The target is the bacterial thiol:disulfide interchange protein DsbD.

Target sequence: MLKTFTWSLLAVAFSANAATAPYDELANAPAQIQTSLQEAKVTNKPVLVVFGANWCGDCKVLDMSLKTGPSAPLIQQHFKMVKVNVGKFDRNLDIAEAYGVPLKKGIPAVAILSIDGKVIYATKTGELADARNMGDTAIYDFFVKVASTKP

Starting binder: SKEVKEAFLEYGGGYSYLAALLAEKYPEIFDQLENFKHAVFKGELSKEELKKMKDKIVKNLKKERKKTKDKEEKEIMSFLIEILNEVVQ

Folding the sequences together gives this model.
């Protein structure tokens, strides 16, 4: 009786904790982007690169909005999404610079790559950096606008 | 204010990181810092109104900085005071 009960509770708790961190701190971001570009060519979907960190409240709110809000079907239908951890502003900064994304303006921040890897959009002025207070509708409207941008 | 937003955006990532470090122990100061950020992004308040918000936060940061014995907390609060004063003078 005790073994079966303890096993079930422990398994659920550990699974829930593993699912709550939006940014993989161990990921190889250059490799993930290259894999995403290969998949983008197959699916004909541009790559949405999202820069953020697990300490960042606005980044967590954006991630939840893209996962469960009105943006979720839009993101799934229009993009191959890859999330890039910037840590304490101490990793993957070269990627953000290469894409013209000024991380000092705030995070979360995004770039959109065409299927051939060219930057076709980048946030410049912290457009998503106040995501905690934007709400799902403003986040949706932002992504509708950038999904409508043609190369 | 567009002027204050432009100044804030030179520190936006750093400001948010430093505020996050205070969130658990100083939740009222964290909320004030987040409300100031929101007011800057929303753009509905004048520079004078933002200065009143900033001065209240700086006063509270100085008060808690004087009370704490933690060197790292003092440094975080000092950096935030510098950012706030730079962003709106």
């Amino acid at each position: 009786m005790l073994k079966t009960f303890t096993w079930s509770l422990l398994a659920v708790a550990f699974s829930a904790n593993a699912a709550t961190a939006p940014y993989d701190e161990l990921a190889n971001a250059p490799a993930q982007i290259q894999t995403s570009l290969q998949e983008a060519k197959v699916t004909n979907k541009p790559v949405l690169v999202v820069f953020g960190a697990n300490w960042c409240g606005d980044c967590k709110v954006l991630d939840m909005s893209l996962k469960t809000g009105p943006s979720a079907p839009l993101i799934q239908q229009h993009f191959k999404m890859v999330k890039v951890n910037v840590g304490k502003f101490d990793r993957n900064l070269d990627i953000a610079e290469a894409y013209g994304v000024p991380l000092k303006k705030g995070i979360p921040a995004v770039a959109i790559l065409s299927i051939d890897g060219k930057v076709i959009y980048a946030t410049k002025t912290g457009e998503l950096a106040d995501a905690r207070n934007m709400g799902d509708t403003a986040i949706y409207d932002f992504f509708v606008k950038v999904a409508s941008t043609k190369p | 204010s567009k002027e204050v937003k432009e100044a804030f955006l030179e520190y936006g990532g750093g400001y948010s990181y430093l505020a996050a470090l205070l969130a658990e122990k100083y939740p009222e100061i964290f909320d004030q810092l987040e409300n100031f950020k929101h007011a800057v992004f929303k753009g509905e308040l004048s520079k004078e109104e933002l200065k009143k918000m900033k001065d209240k936060i700086v006063k509270n940061l100085k008060k808690e900085r004087k009370k704490t014995k933690d060197k790292e907390e003092k440094e975080i609060m000092s950096f935030l005071i510098e950012i706030l004063n730079e962003v709106v003078q």

All the structures and binding effects described here are computational predictions, and none has been measured.

## Step 1: Gly13, Ala20, His38, Phe41

Do Gly13 to Trp, Ala20 to Phe, His38 to Asp and Phe41 to Tyr together push the binder's affinity up or down? Far down, the prediction says.

In the parent sequence (the best design so far), Gly13 forms a backbone hydrogen bond with the target's Lys104, and His38 hydrogen-bonds to the target's Asp130. Tryptophan may crowd the first contact, and aspartate could repel Asp130. The variant has no reliable pose, so these remain inferences.

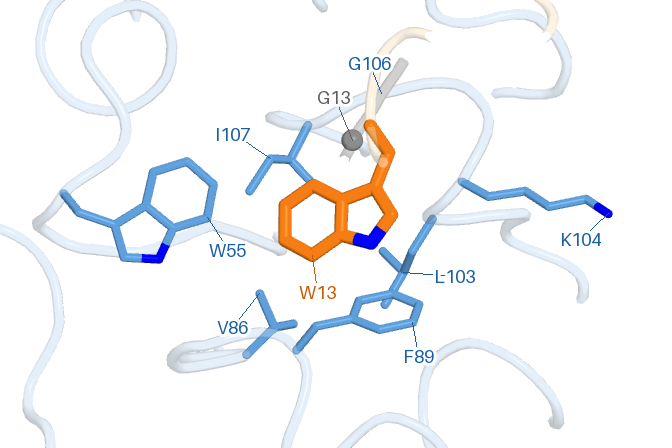
Gly13 to Trp near the target's Phe89 and Lys104, with the old side chain gray, the new one orange and target residues blue. In every panel, a dashed line is a polar contact in that particular model; the text counts only contacts that most of the models share.

## Step 2: Ser78

Is the Ser78 to Lys variant worse at binding than the parent sequence? Yes, it is predicted to be far worse.

Ser78 sits in the binder's fourth helix with no lasting target contact, yet the variant finds no dependable binding position. The contacts don't explain why.

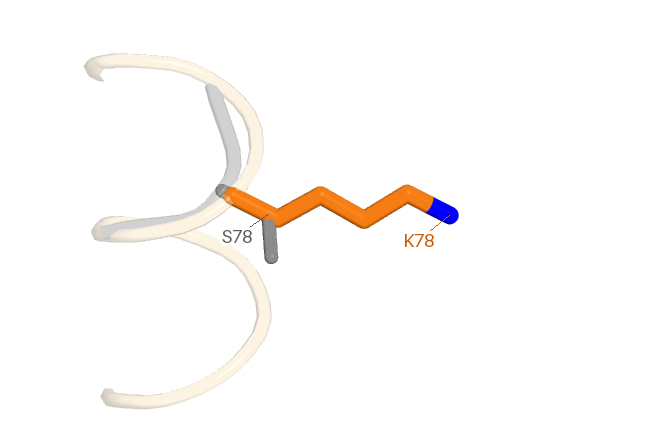
Ser78 to Lys on the parent's pose, with no target residue nearby.

## Step 3: Phe30

Can I order Phe30 to Glu without worrying about losing binding? Yes, binding is expected to improve.

Neither side chain holds a steady target contact from this spot in the second helix. Replacing a greasy ring with an acid may suit a polar environment, though no contact accounts for the gain. Glu30 joins the parent sequence.

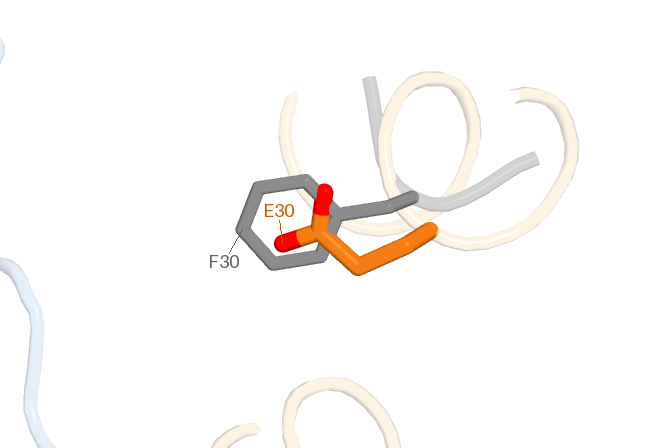
Phe30 to Glu, with no target residue close enough to draw.

## Step 4: Thr68

Which way does Thr68 to Ser move the affinity? Neither way, going by the prediction.

This binder loop residue loses only a methyl group and has no regular target contact in either form. Elsewhere, the binder's Glu34 stops packing against the target's Arg132, at no evident cost. Thr68 stays.

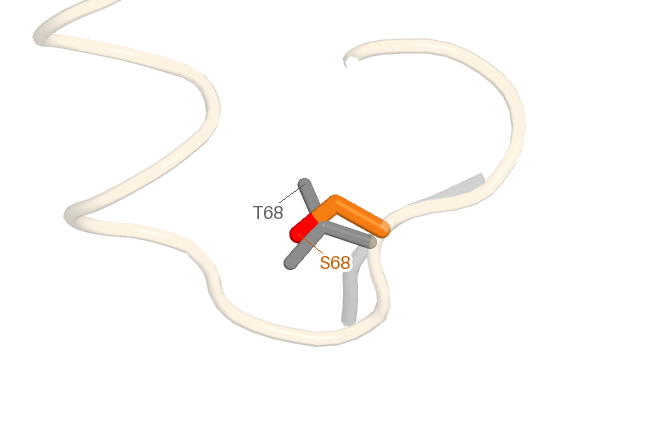
Thr68 to Ser, with no target residue in range.

## Step 5: Leu9, Ala20, Glu34, Phe41

Does a variant with Leu9 to Lys, Ala20 to Leu, Glu34 to Lys and Phe41 to Trp bind worse than the parent sequence? Yes, much worse in the model, with no convincing pose.

Leu9 packs against the target's Lys105 and Thr125, while Glu34 forms a salt bridge with its Arg132. Both new lysines would face positive charges, so repulsion is plausible, although the bulkier residues at 20 and 41 could also contribute.

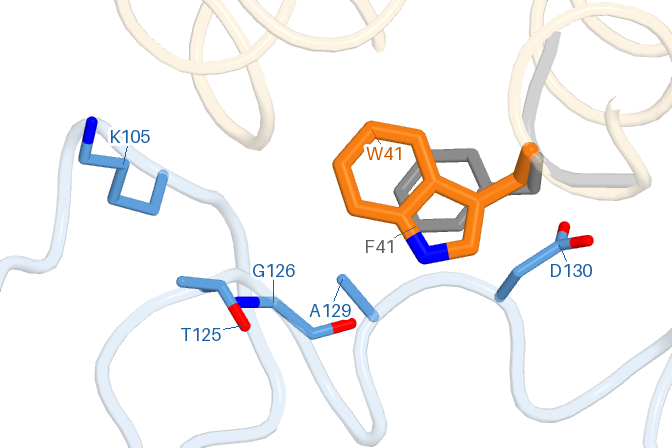
Phe41 to Trp on the parent's pose, near the target's Gly126, Ala129 and Asp130.

## Step 6: His38, Phe41, Glu44, Glu82

Can I make His38 to Arg, Phe41 to Arg, Glu44 to Ile and Glu82 to Ile without losing binding? No, predicted binding drops sharply, and the pose becomes uncertain.

Neither glutamate has a steady target contact, but His38 packs against the target's Asn133, and Phe41 against its Ala129 and Asp130. Flexible arginines may replace those rings poorly, even with an acid nearby.

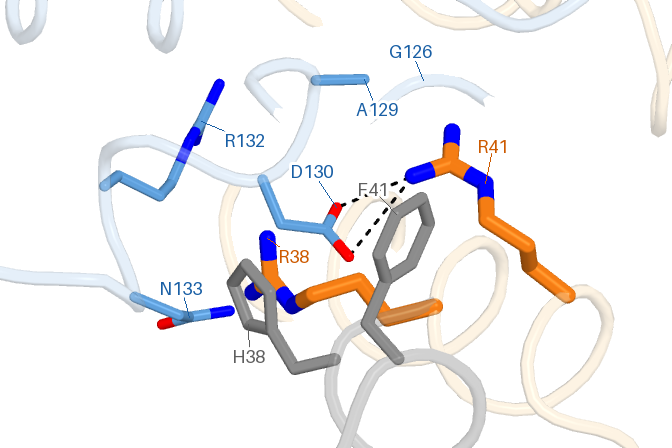
His38 to Arg and Phe41 to Arg beside the target's Ala129, Asp130 and Asn133.

## Step 7: Leu9, Glu10, Lys37, His38

Would Leu9 to Asp, Glu10 to Leu, Lys37 to His and His38 to Lys raise or lower affinity? The prediction lowers it greatly and leaves no trustworthy pose.

Glu10 forms salt bridges with the target's Lys104 and Lys105. Lys37 forms one with the target's Asp58 and hydrogen-bonds to the backbone of its Ala129. Removing these charges probably loosens both binding helices at once.

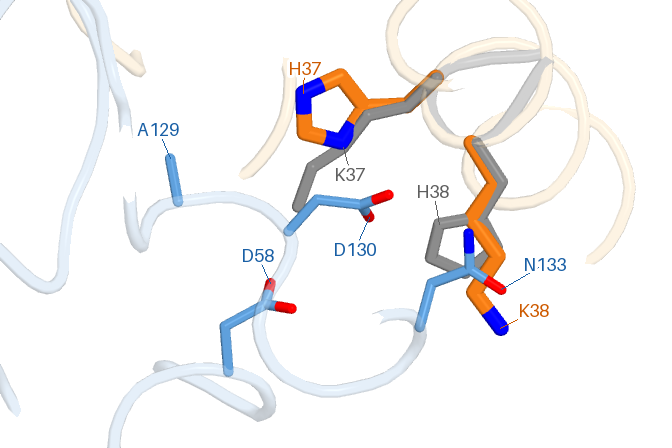
Lys37 to His and His38 to Lys on the parent's pose, near the target's Asp58 and Asp130.

## Step 8: Tyr17, Ala20, His38, Phe41

Is the combination of Tyr17 to Phe, Ala20 to Val, His38 to Arg and Phe41 to Asn weaker than the parent sequence? Yes, far weaker by prediction, and it cannot be placed reliably.

Tyr17 rests against the target's Trp55, Lys88 and Phe89, and Ala20 just grazes that tryptophan. Phenylalanine preserves the ring at 17, while asparagine gives up the one at 41. Lost packing may matter, but no substitution is isolated.

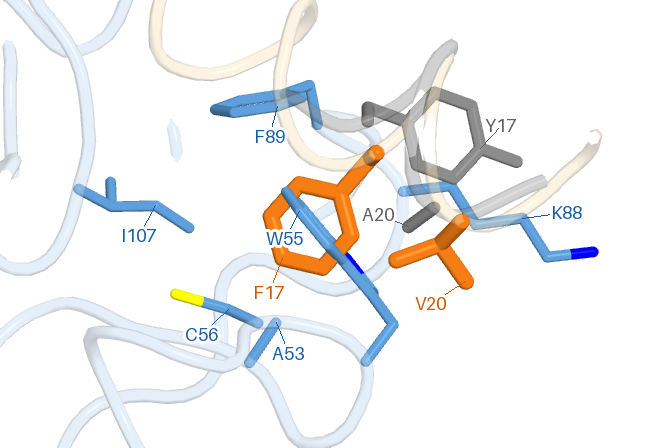
Tyr17 to Phe and Ala20 to Val on the parent's pose, by the target's Trp55, Lys88 and Phe89.

## Step 9: Lys42

Can I order Lys42 to Asn and count on keeping binding? No, the model expects a large loss.

Neither residue touches the target consistently, so contacts offer no explanation. Asparagine is less comfortable in helices than lysine and might unsettle the turn carrying the binder's Phe41.

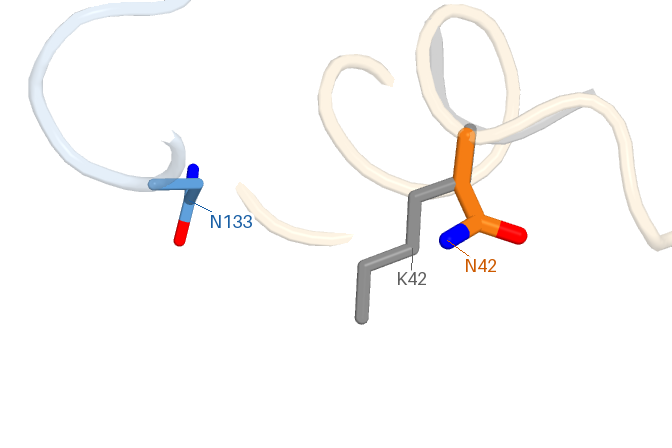
Lys42 to Asn near the target's Asn133.

## Step 10: Tyr17, Ala20, Lys37, His38

Where do Tyr17 to Phe, Ala20 to His, Lys37 to Ser and His38 to Tyr take the affinity? A long way down in the prediction, with no clear pose.

Serine is uncharged and too short to reproduce Lys37's link to the target's Asp58. Histidine at 20 may also crowd the target's Trp55.

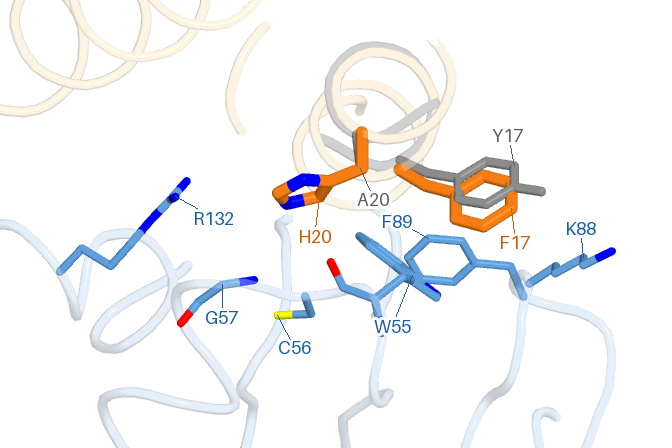
Tyr17 to Phe and Ala20 to His on the parent's pose, near the target's Trp55 and Phe89.

## Step 11: Glu10

Does Glu10 to Tyr bind worse than the parent sequence? Yes, the computed loss is large.

Tyrosine packs against the target's Lys104, but the salt bridges to that lysine and its neighbor Lys105 are gone. Because this substitution comes alone, it is good evidence that the lysine pair favors a negative charge over aromatic packing.

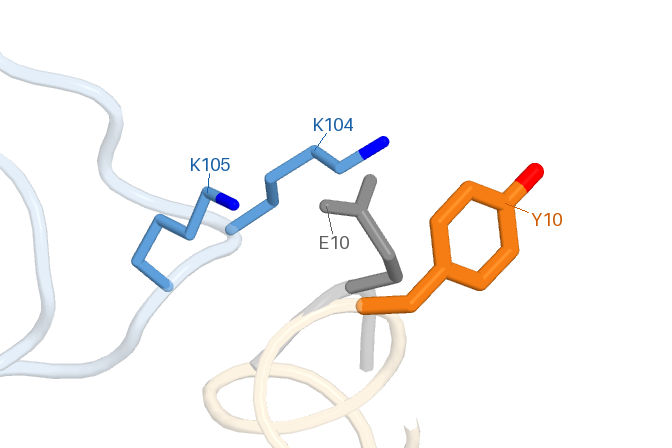
Glu10 to Tyr beside the target's Lys104 and Lys105.

## Step 12: Gly13, Ser16, Phe41, Lys42

Could I order Gly13 to Tyr, Ser16 to Arg, Phe41 to Tyr and Lys42 to Met without risking binding? No, it likely falls steeply, and the modelled pose is unreliable.

Gly13 bonds to the target's Lys104 backbone, and Ser16 brushes its Trp55. Large side chains here may hold the first helix away, echoing step 1, though both variants also carry Tyr41.

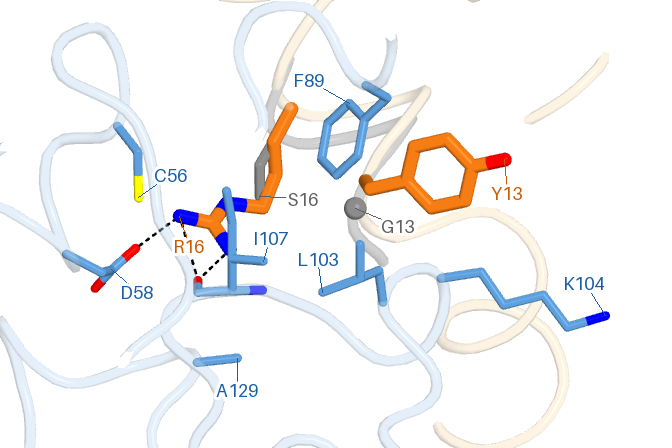
Gly13 to Tyr and Ser16 to Arg near the target's Asp58, Phe89 and Lys104.

## Step 13: Ser16, Tyr17, Lys37, His38

Do Ser16 to Pro, Tyr17 to Ile, Lys37 to Asn and His38 to Trp send affinity up or down? Predicted affinity goes far down, and no pose is convincing.

Proline can disrupt a helix, isoleucine removes the ring lying against the target's Trp55, and asparagine cannot form a salt bridge with its Asp58. Any of these could contribute.

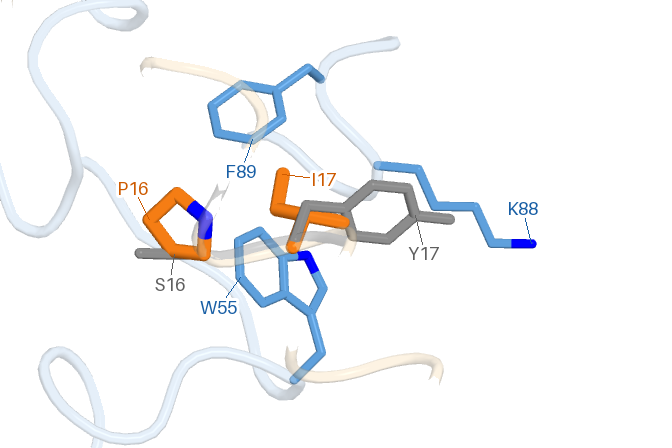
Ser16 to Pro and Tyr17 to Ile on the parent's pose, beside the target's Trp55, Lys88 and Phe89.

## Step 14: Gly12, Ser16, Leu21, Glu34

Is a binder with Gly12 to Ala, Ser16 to Asp, Leu21 to Glu and Glu34 to Tyr worse than the parent sequence? No, it is predicted to bind better.

Ala12 keeps the backbone hydrogen bond to the target's Lys104 and adds packing on Lys105. Asp16 packs against the target's Trp55, despite lying near the like-charged Asp58. Tyr34 gives up the salt bridge to the target's Arg132 but still packs there, escapes a like-charge pairing with Asp58 and hydrogen-bonds to Asn133. Position 21 makes no steady contact either way.

Closer packing may explain the gain, but the credit belongs to the set, and all four carry forward.

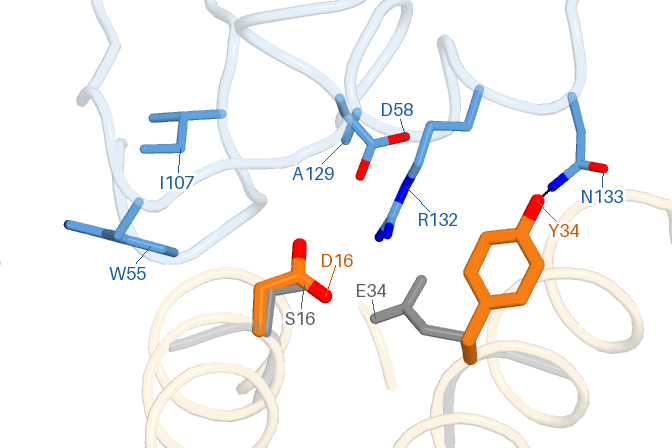
Glu34 to Tyr and Ser16 to Asp near the target's Trp55, Asp58, Arg132 and Asn133.

## Step 15: Leu9, Glu10, Asp16, Phe41

Can I introduce Leu9 to Val, Glu10 to Trp, Asp16 to Met and Phe41 to Asn without losing binding? No, the model predicts a severe drop and cannot settle on a pose.

As in step 11, a ring replaces the acid facing the target's Lys104 and Lys105. Smaller side chains at 9 and 41 could thin the packing too.

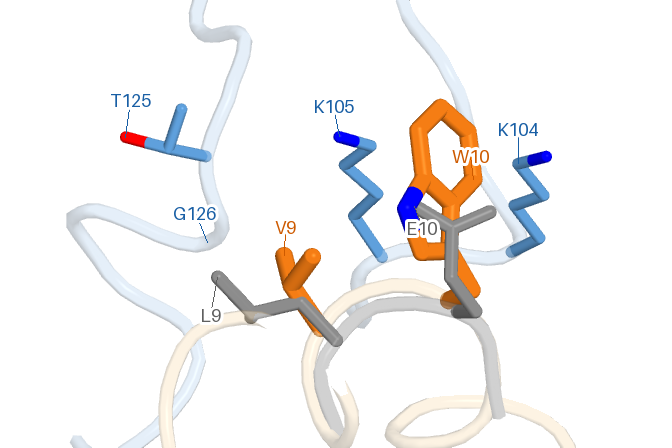
Leu9 to Val and Glu10 to Trp on the parent's pose, near the target's Lys104, Lys105 and Thr125.

## Step 16: Glu10, Asp16, Tyr17, His38

What do Glu10 to Pro, Asp16 to Gly, Tyr17 to His and His38 to Phe do to affinity? They cut it heavily in the prediction, leaving the pose in doubt.

Proline and glycine may destabilize the first helix while removing side chains that touch the target. Phenylalanine also cannot supply the hydrogen bonds His38 now makes to the target's Asp130 and Asn133.

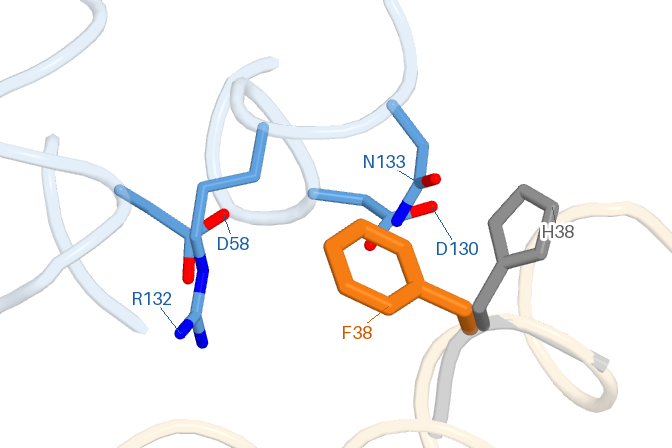
His38 to Phe on the parent's pose, near the target's Asp130 and Asn133.

## Step 17: Leu9, Glu10, Glu30, Phe41

Do Leu9 to Val, Glu10 to Tyr, Glu30 to Val and Phe41 to Tyr make a weaker binder than the parent sequence? Yes, a far weaker one is predicted, with no dependable pose.

Tyr10 was already costly alone, making it the leading suspect. Val30 also removes the acid gained in step 3, which now lightly touches the target's Arg132.

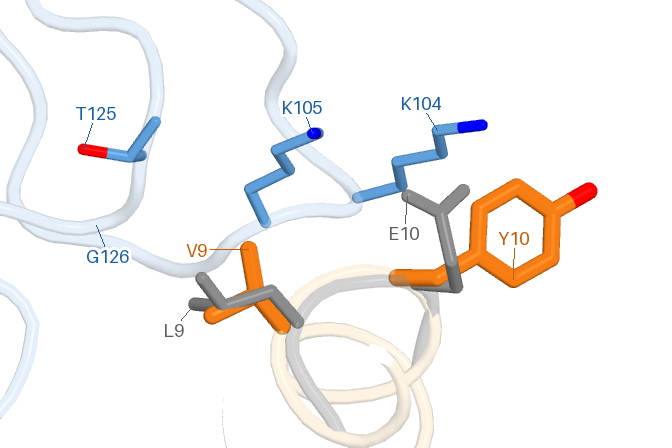
Leu9 to Val and Glu10 to Tyr on the parent's pose, beside the target's Lys104, Lys105 and Thr125.

## Step 18: Gly14, Tyr34, Glu44, Ser78

Can I order Gly14 to Gln, Tyr34 to Thr, Glu44 to Gly and Ser78 to Lys without worrying about binding? Yes, the prediction is that it improves.

Gln14, like the glycine, only skims the target's Phe89, though it may steady the helix. Thr34 loses the hydrogen bond to the target's Asn133 and merely brushes Arg132, while the binder's Lys37 gains packing on the target's Asp130. Positions 44 and 78 make no lasting contact.

These contacts don't clearly explain the gain. All four substitutions are kept, including Lys78, whose poor showing in step 2 apparently depends on context.

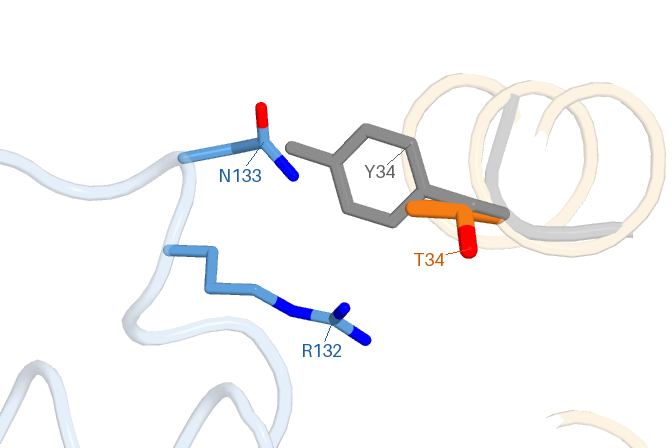
Tyr34 to Thr beside the target's Arg132 and Asn133.

## Step 19: His38

Does His38 to Tyr push affinity up or down? Down, according to the model.

Tyrosine packs more widely, against the target's Asp58, Asp130, Arg132 and Asn133, but its hydrogen bond goes to Asp58 instead of Asp130. The binder's Lys37 also loses its packing on Asp130. The larger ring seems to disturb a better arrangement, so His38 stays.

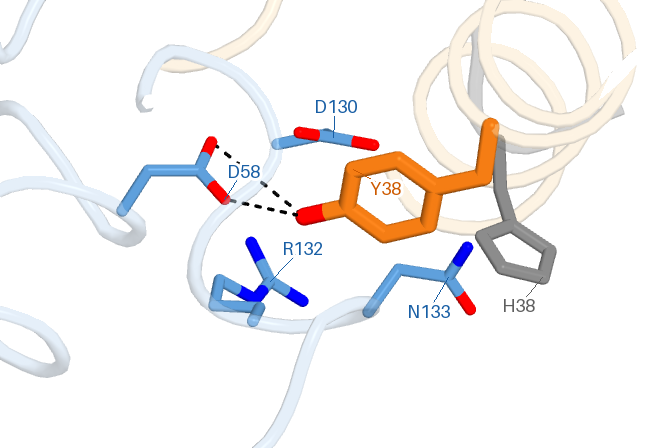
His38 to Tyr among the target's Asp58, Asp130, Arg132 and Asn133.

## What DsbD wants from a binder

The best design combines steps 3, 14 and 18. It has a confident modelled interface and is predicted to bind far better than the start.

Final binder: SKEVKEAFLEYAGQYDYLAAELAEKYPEIEDQLTNFKHAVFKGGLSKEELKKMKDKIVKNLKKERKKTKDKEEKEIMKFLIEILNEVVQ

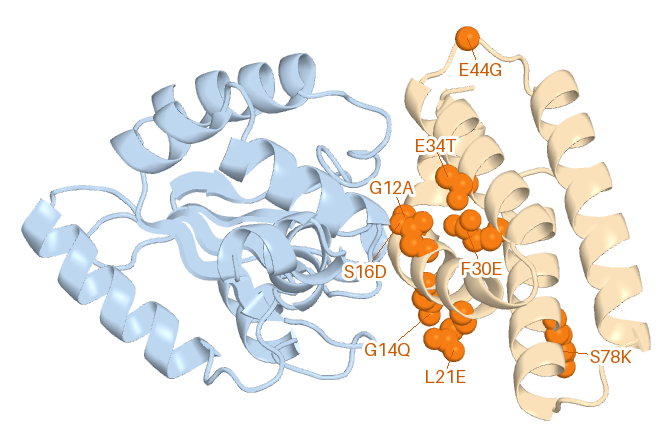
The final complex, with the target pale blue, the binder pale orange and side chains that differ from the start as orange spheres.

On the binder's first helix, the predictions favor an acid at 10 facing the target's Lys104 and Lys105, with Leu9 packing alongside. They favor small residues at 12 and 13, whose backbones bond to that same Lys104. Asp16, aromatic Tyr17 and small Ala20 cover the target's Trp55.

On the second helix, the favored pattern is an acid at 30, which ends up in a salt bridge with the target's Arg132, and a long positive side chain at 37 for its Asp58. A compact hydrogen-bonding ring at 38 and a hydrophobic ring at 41 meet the target's Asp130. Position 34 is more tolerant.

The predictions argue against tyrosine at 10 or 38 and asparagine at 42, each tested alone. Bulk at 13 or 20, proline in the first helix and replacements for Lys37 or Phe41 also look unfavorable, but that evidence comes only from combined substitutions.